# A nanobody interface on ribosomal protein bS16

The target is the small ribosomal subunit protein bS16 from Leptospira.

Target sequence: MVKIRLQRTGAKNNPHYRVVAADARSPRDGKFIDILGHYHPAEVKSQTVLDKEKILGWLSKGAQPTGTVLNLIKHEGIWAEYKQSLKK

Starting nanobody, numbered sequentially from its first residue: QVQLVESGGGSVQAGGSLRLSCAASGQNFSIDYAGWFRQAPGKEREGVAALDARSGSTYYADSVKGRFTVSLDNAKNTVYLQMNSLKPEDTALYYCAAIVLLRDSSGYEDLEEYWGQGTQVTVSA

Predicted structure:
């Protein structure tokens, strides 16, 4: 099963999270299949950068976002686009 | 499943102090990152202070630097915001947020973000 989940990266002084596609059995900070975006909560204004095309591709293949990733995808408007694509 | 509950909000006169608490409860979790955010009426939500639980590093908005201190009690899974020298412009609904490391029933670990419902801070001139 493929999940779309957060993975912690970056130096200890400047934490970043990646949004990745990974096998559900992989360790949280281990190997991943693809990088789908970045999330930086440590700044005063949170920054989210998502690769819409990659995310839509993985969703269409049945990848399951975690609750947090689903919220990010919704906030960026990508979930609405995905749901619209299912109508066609 | 983690729940964040804020407490310690209230009304205070300018120059006063308040300490906010954010208690995290649940099973098989640890706090990876925690932060405080605030939203005043008619304004966008802004980050106030944050703590990286792995490194102990802290981050503050310029508007609160030197007046606010964020801390974490790992034993109690509680995040604090000590607010000193409060100003009327600090009036807002204050939210706690945390990214936690959860273990699922299969033994896999995931990072999940949770938010509290907020606690009101009102600072009178």

All structures and outcomes described here were computed by structure prediction; none was measured.

## Arg8, Arg25 and the Thr68 edge

Round 1 combined three substitutions in the nanobody: aspartate 52 to glycine in CDR2, and tyrosine 108 to aspartate and glutamate 112 to tyrosine in CDR3. Asp52 had formed a salt bridge with the target's Arg8. Tyr108 had lain against the target's Ala24 and Arg25, and the side chain of Glu112 had hydrogen-bonded to Thr68, including its backbone.

Predicted affinity was much lower, and the starting design remained the best so far. The model could not place the variant reliably, so there were no new contacts to read. One likely factor is that glycine has no charge to offer Arg8, but the three changes cannot be separated.

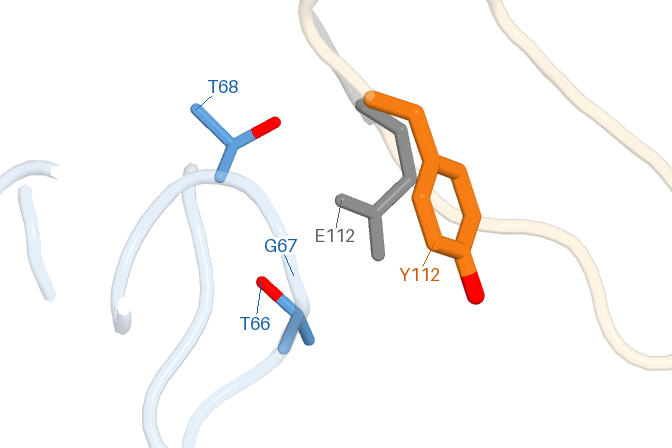
Glutamate 112 to tyrosine in close-up, with the old side chain gray, the new one orange and the target's Thr66, Gly67 and Thr68 blue. Only one of the repeated predictions is pictured each time, with dashes for its possible hydrogen bonds; the text counts only contacts that most of the models share.

## The Pro41 patch

Round 2 returned to the starting design with tyrosine 33 to glutamate in CDR1, tyrosine 108 to methionine and glutamate 113 to proline. Tyr33 had packed on the target's Pro41 and Ala42 and hydrogen-bonded to the backbone of Pro41. Tyr108 had covered Ala24 and Arg25. Glu113 had met Tyr39 through its side chain and Thr68 through its backbone.

The result was a much lower predicted affinity, again without a trustworthy pose, and nothing was carried forward. Glutamate would bring a negative charge to a largely apolar patch, which may have hurt, though its two companions could also have contributed.

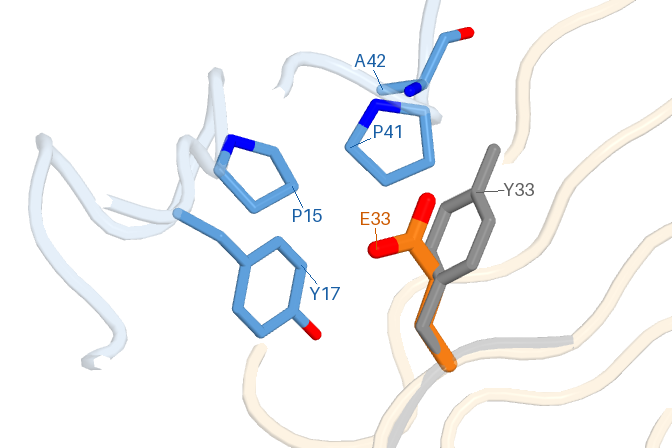
Tyrosine 33 to glutamate, laid onto the earlier design's pose, with the target's Pro15, Tyr17, Pro41 and Ala42.

## The arginine cluster

Round 3 tested aspartate 32 to serine in CDR1, arginine 54 to lysine in CDR2 and tyrosine 108 to valine. Asp32 had paired with the target's Arg8 and hydrogen-bonded to its Tyr17. Arg54 had packed on Arg8 and bridged to Asp29, despite sitting close to the like charges of Arg8 and Arg28. Tyr108 had its usual place on Ala24 and Arg25.

Predicted affinity was lower, and the best design so far did not change. With no dependable pose, the reason has to be inferred: serine is uncharged and cannot replace the salt bridge to Arg8. Lysine at least keeps the positive charge of Arg54, but the round does not show how well it served.

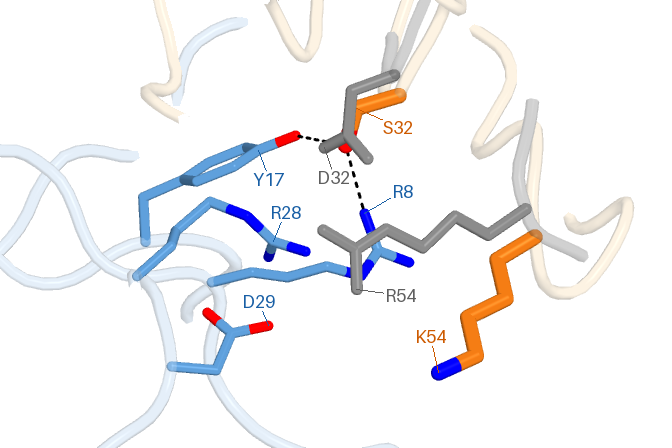
Arginine 54 to lysine and aspartate 32 to serine, with the target's Arg8, Tyr17, Arg28 and Asp29.

Round 4 paired arginine 54 to glutamine with glutamate 112 to asparagine. In the starting design, Arg54 bridged to the target's Asp29 and lay on Arg8, while the side chain of Glu112 hydrogen-bonded to Thr68.

This variant also came out with lower predicted affinity and was set aside. The model gave no reliable contacts. Neutral glutamine would ease the repulsion near Arg8 and Arg28, but it cannot form the salt bridge to Asp29, and that loss may have mattered more.

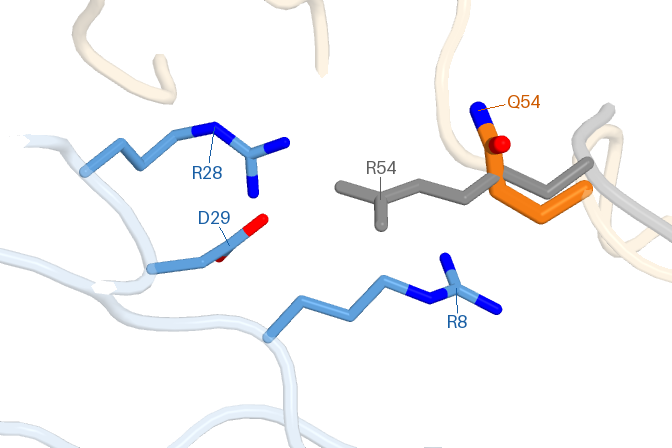
Arginine 54 to glutamine, with the target's Arg8, Arg28 and Asp29.

## Tyr39 and the end of CDR3

Round 5 changed three CDR3 residues: arginine 103 to tyrosine, tyrosine 108 to asparagine and glutamate 113 to leucine. Arg103 had no steady contact with the target. Tyr108 packed on Ala24 and Arg25, and Glu113 used its side chain to hydrogen-bond to and pack on Tyr39, while its backbone reached Thr68.

Predicted affinity was lower, and the starting design still stood. No contacts could be read with confidence. Leucine's side chain cannot make the hydrogen bond to Tyr39, which is a plausible part of the loss, as is the missing ring at position 108.

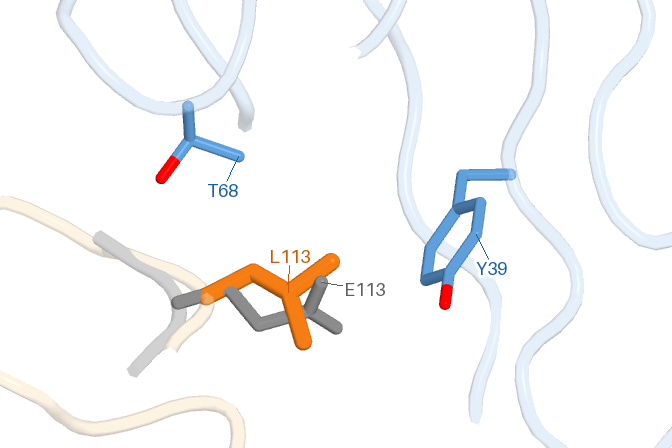
Glutamate 113 to leucine, with the target's Tyr39 and Thr68.

## Pro15 and Arg28

Round 6 joined tyrosine 59 to threonine in CDR2 with glutamate 109 to tryptophan in CDR3. Tyr59 had packed on the target's Pro15 and hydrogen-bonded to the backbone of Asn13. Glu109 had both packed on Arg28 and formed a salt bridge with it.

Predicted affinity was higher, so both substitutions were carried forward. Thr59 kept only a light touch on Asn13, and Trp109 packed on Arg28 without the salt bridge. Tryptophan's broad aromatic surface may suit the arginine side chain, but the listed contacts shrank overall and do not fully explain the gain.

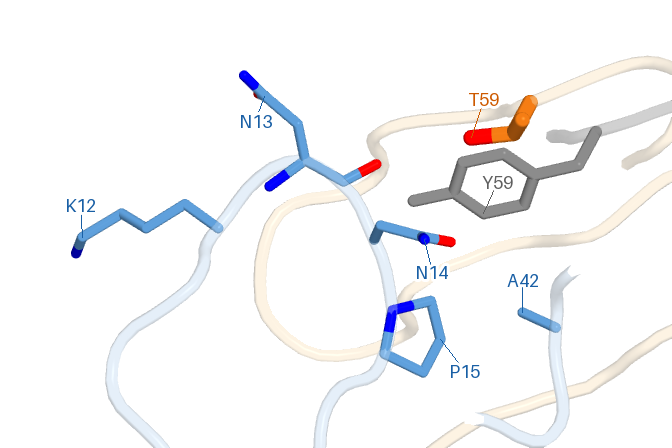
Tyrosine 59 to threonine, with the target's Lys12, Asn13, Asn14, Pro15 and Ala42.

## The centre of CDR3

Round 7 built on that design with tyrosine 33 to phenylalanine, threonine 59 to glutamine and leucine 111 to aspartate. Tyr33 now packed on the target's Pro15, Pro41 and Ala42 and still hydrogen-bonded to the Pro41 backbone. Thr59 did little, and Leu111 packed on Leu6, Gln7 and Tyr17.

Predicted affinity was higher again, and all three changes were kept. Phe33 lost the hydrogen bond but added Tyr17 to its packing, and Gln59 settled on Pro15. Asp111's side chain hydrogen-bonded to Thr66, Thr68 and the backbone of Leu6, while its own backbone bonded with Gly67 and Thr68. Elsewhere, Asp32 gained a salt bridge with Arg28, but Asp110 lost one with Lys3. A polar aspartate probably suits the two threonines better than leucine did, though the round does not isolate it.

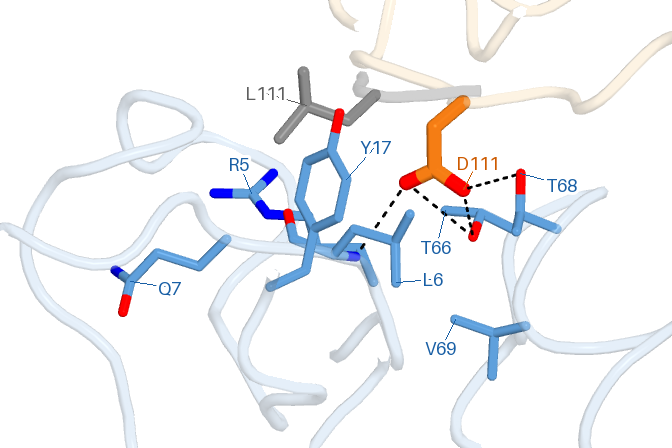
Leucine 111 to aspartate, with the target's Arg5, Leu6, Gln7, Tyr17, Thr66, Thr68 and Val69.

## Position 33 and its neighbors

Round 8 tried phenylalanine 33 to glycine, tyrosine 108 to asparagine and aspartate 110 to arginine. Phe33 packed on the target's Pro15, Tyr17, Pro41 and Ala42. Tyr108 now covered Met1 as well as Ala24 and Arg25, and Asp110 packed on Thr66 and hydrogen-bonded to the backbone of Gly67.

Predicted affinity fell sharply, and the round 7 design remained the best so far. The pose was too uncertain to interpret. Glycine has no side chain with which to cover the Pro41 patch, a likely but unproven contributor.

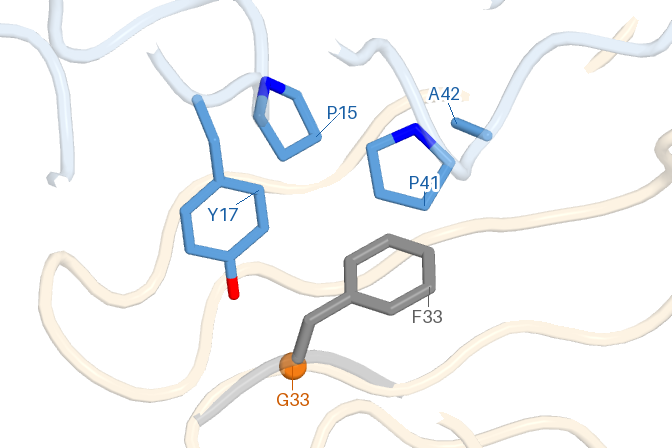
Phenylalanine 33 to glycine, laid onto the earlier design's pose, with the target's Pro15, Tyr17, Pro41 and Ala42.

Round 9 put phenylalanine 33 to tryptophan alongside isoleucine 99 to threonine and tyrosine 108 to proline. Besides the contacts of Phe33 and Tyr108 just described, Ile99 in CDR3 packed on the target's Leu6, Tyr17, Tyr39 and Pro41.

The outcome was a much lower predicted affinity, with no reliable placement, and the variant was dropped. Threonine is smaller and more polar than isoleucine, so it may fill this apolar setting less well. Whether the larger ring at position 33 also did harm is unresolved.

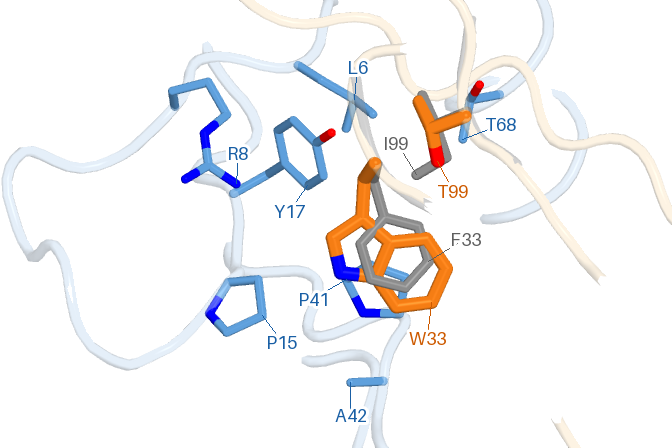
Phenylalanine 33 to tryptophan and isoleucine 99 to threonine, laid onto the earlier design's pose, with the target's Leu6, Arg8, Pro15, Tyr17, Pro41, Ala42 and Thr68.

## Thr66, Thr68 and Lys3

Round 10 made three conservative substitutions: serine 57 to threonine in CDR2, and aspartate 110 to glutamate and aspartate 111 to asparagine in CDR3. Ser57 hydrogen-bonded to the backbone of the target's Lys12. Asp110 touched Thr66 and Gly67, and Asp111 held its network around Leu6, Thr66, Gly67 and Thr68.

Predicted affinity was nevertheless much lower, and nothing was kept. This pose could be read. Glu110 gained a salt bridge with Lys3, and Glu112's side chain regained hydrogen bonds to Thr68. Asn111, however, only packed on Tyr17, and Asp32 lost its salt bridge with Arg28. The collapse of the network at position 111 is the most visible loss, even though asparagine is also polar.

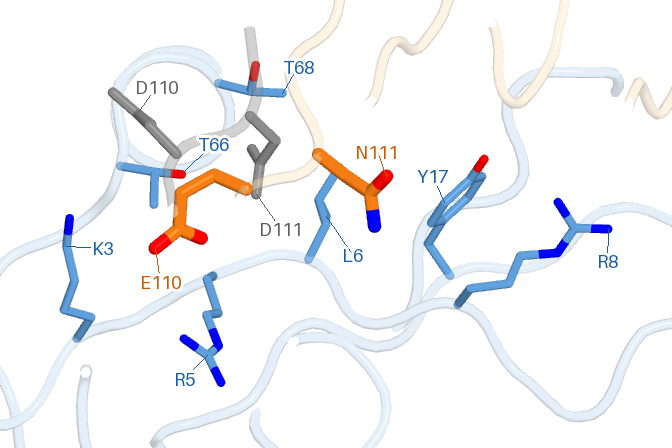
Aspartate 111 to asparagine and aspartate 110 to glutamate, with the target's Lys3, Arg5, Leu6, Arg8, Tyr17, Thr66 and Thr68.

## The Pro41 patch and Arg28

Round 11 tested phenylalanine 33 to leucine with leucine 101 to alanine. Phe33 spanned the target's Pro15, Tyr17, Pro41 and Ala42; Leu101, in CDR3, packed on Arg28.

Again predicted affinity was much lower, leaving the best design so far in place. Leu33 packed only on Ala42, while Ala101 stayed on Arg28. Asp110 recovered its salt bridge with Lys3, but Ile99 lost its contact with Leu6. The narrower coverage at position 33 may explain part of the drop; the smaller alanine could have added to it.

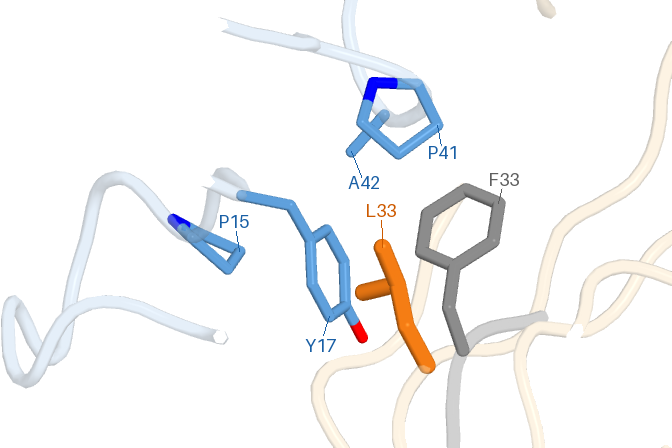
Phenylalanine 33 to leucine, with the target's Pro15, Tyr17, Pro41 and Ala42.

## Aspartates facing Arg8 and Thr68

Round 12 combined aspartate 52 to glycine with aspartate 111 to asparagine. Asp52 packed on and formed a salt bridge with the target's Arg8, while Asp111 kept its hydrogen bonds around Thr66 and Thr68.

Predicted affinity was much lower, no dependable pose emerged, and both aspartates stayed. Glycine removes the negative charge facing Arg8, a reasonable partial cause, but the pair cannot be untangled.

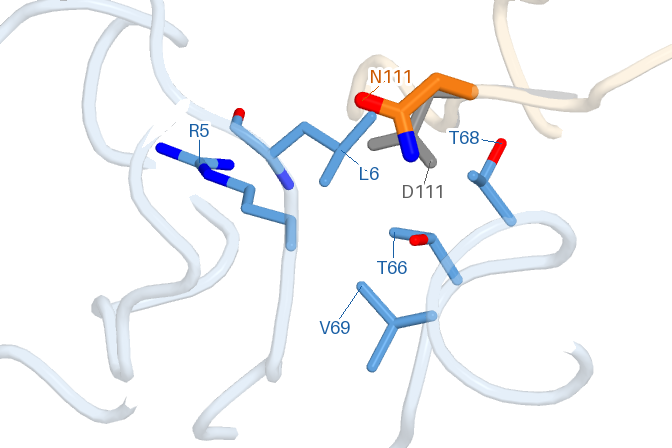
Aspartate 111 to asparagine, laid onto the earlier design's pose, with the target's Arg5, Leu6, Thr66, Thr68 and Val69.

Round 13 brought serine 55 to threonine in CDR2, tyrosine 108 to leucine and aspartate 111 to glycine. Ser55 only grazed the target's Lys12. Tyr108 packed on Met1, Ala24 and Arg25, and Asp111 was bonded to the strand and helix residues named above.

This too gave a much lower predicted affinity and an unreliable pose, so it was discarded. Glycine cannot supply the side-chain hydrogen bonds that aspartate made, which probably counted against it.

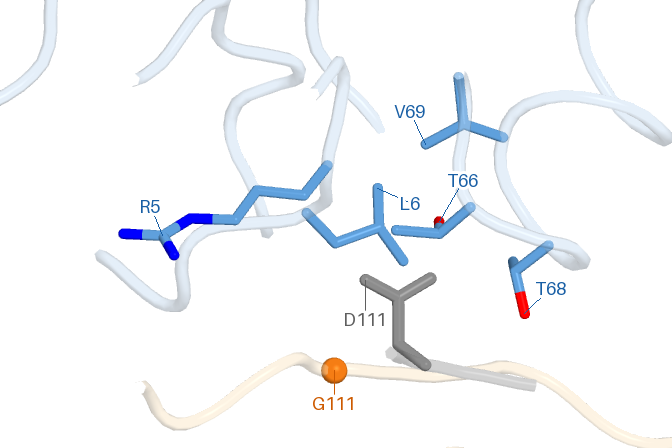
Aspartate 111 to glycine, with the target's Arg5, Leu6, Thr66, Thr68 and Val69.

## CDR1 and the arginines

Round 14 set aspartate 32 to serine beside tyrosine 108 to asparagine. Asp32 packed on the target's Arg8, hydrogen-bonded to Tyr17 and formed a salt bridge with Arg28. Tyr108 held its place by Met1, Ala24 and Arg25.

Predicted affinity dropped by a large margin, and the best design so far was unchanged. Without a usable pose, the likeliest reading is that uncharged serine gave up the pairing with arginine, with the loss of Tyr108 as a possible second cause.

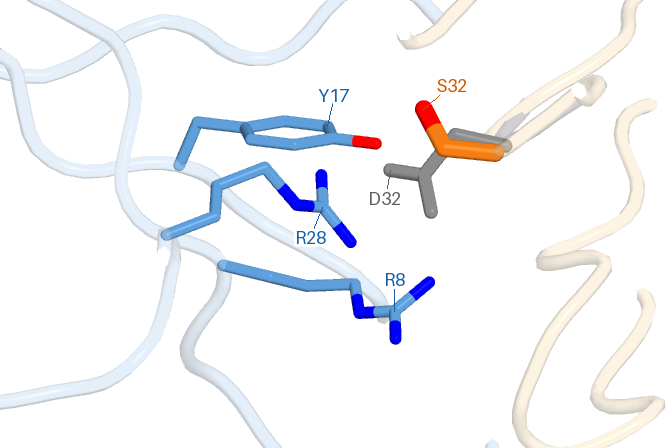
Aspartate 32 to serine, with the target's Arg8, Tyr17 and Arg28.

Round 15 introduced serine 30 to aspartate and phenylalanine 33 to valine in CDR1, with aspartate 110 to serine in CDR3. Ser30 had no steady contact. Phe33 covered the target's Pro15, Tyr17, Pro41 and Ala42, and Asp110 met Thr66 and the Gly67 backbone.

Predicted affinity was higher, and the three substitutions were carried forward. Asp30 formed a salt bridge with Arg28, replacing the one Asp32 had made there. Val33 still packed on Tyr17, Pro41 and Ala42, while Ser110 only brushed Thr66. Asp52 now also reached Pro15, and Tyr108 reached Lys3. The added negative charge near Arg28 is a plausible benefit, but its share is unknown.

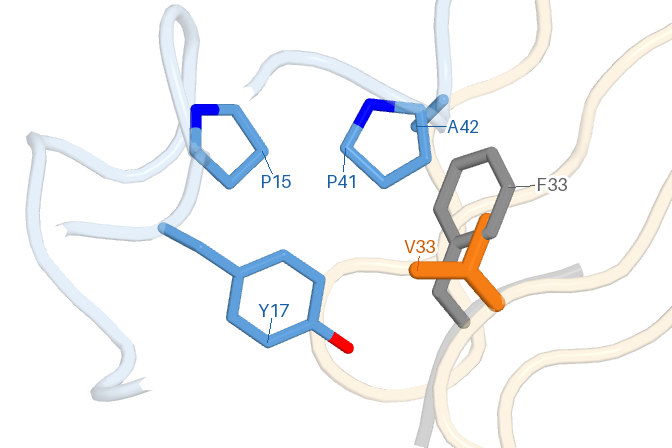
Phenylalanine 33 to valine, with the target's Pro15, Tyr17, Pro41 and Ala42.

## The aromatic pair in CDR3

Round 16 replaced both neighbors, tyrosine 108 to isoleucine and tryptophan 109 to glutamate. Tyr108 packed on the target's Met1, Lys3, Ala24 and Arg25, and Trp109 on Pro27 and Arg28.

Predicted affinity was much lower, the pose was not reliable, and neither change was kept. Isoleucine and glutamate both lack an aromatic ring to spread over these residues, which may be why.

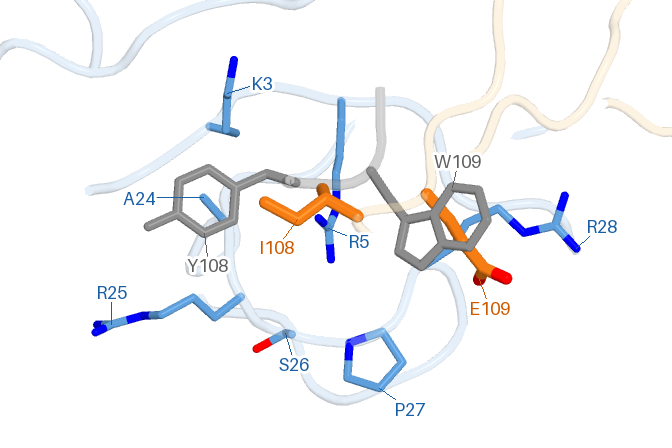
Tryptophan 109 to glutamate and tyrosine 108 to isoleucine, with the target's Lys3, Arg5, Ala24, Arg25, Ser26, Pro27 and Arg28.

## The complete interface

The round 15 design was the best overall, with a predicted affinity much higher than the starting nanobody's.

Final design: QVQLVESGGGSVQAGGSLRLSCAASGQNFDIDVAGWFRQAPGKEREGVAALDARSGSTQYADSVKGRFTVSLDNAKNTVYLQMNSLKPEDTALYYCAAIVLLRDSSGYWSDEEYWGQGTQVTVSA

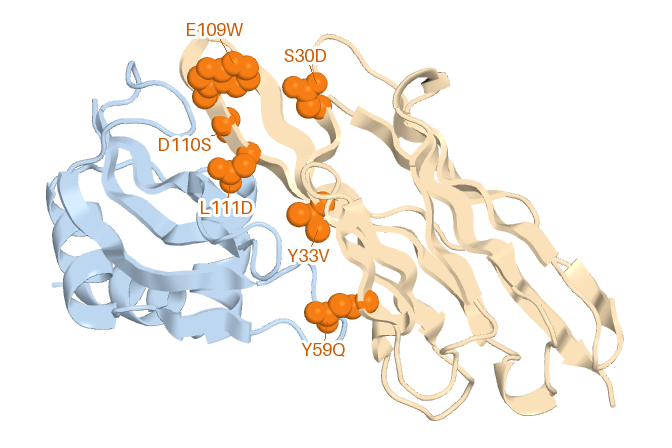
The whole final complex, with the target pale blue, the binder pale orange and the side chains that differ from the start shown as orange spheres.

## What this target wants from a binder

The predictions favor negative charge facing the target's Arg8 and Arg28. Asp32 and Asp52 serve there, and Asp30 joined them in a winning round; every round that removed Asp32 or Asp52 lost. Arg54, which bridges to Asp29, also seems worth keeping, since neither lysine nor glutamine appeared in a winner.

At position 111, aspartate is favored for its hydrogen bonds around Thr66 and Thr68. Asparagine and glycine both featured in much weaker designs. Position 33 calls for an apolar side chain that covers Pro41 and Ala42: phenylalanine and then valine were in winners, while glycine, glutamate, leucine and tryptophan were not. Ile99 appears to support the same apolar region.

Tyr108 is best left alone. Every replacement tried, whether charged, polar or apolar, fell in a losing round, though always with other changes. Tryptophan is favored at 109, beside Arg28. Position 59 looks more forgiving, since its two changes both came in winning rounds.

The predictions advise against stripping charge opposite the arginines, placing charge on the Pro41 patch, or trimming Tyr108. Because no substitution was tested alone, each of these lessons remains an inference.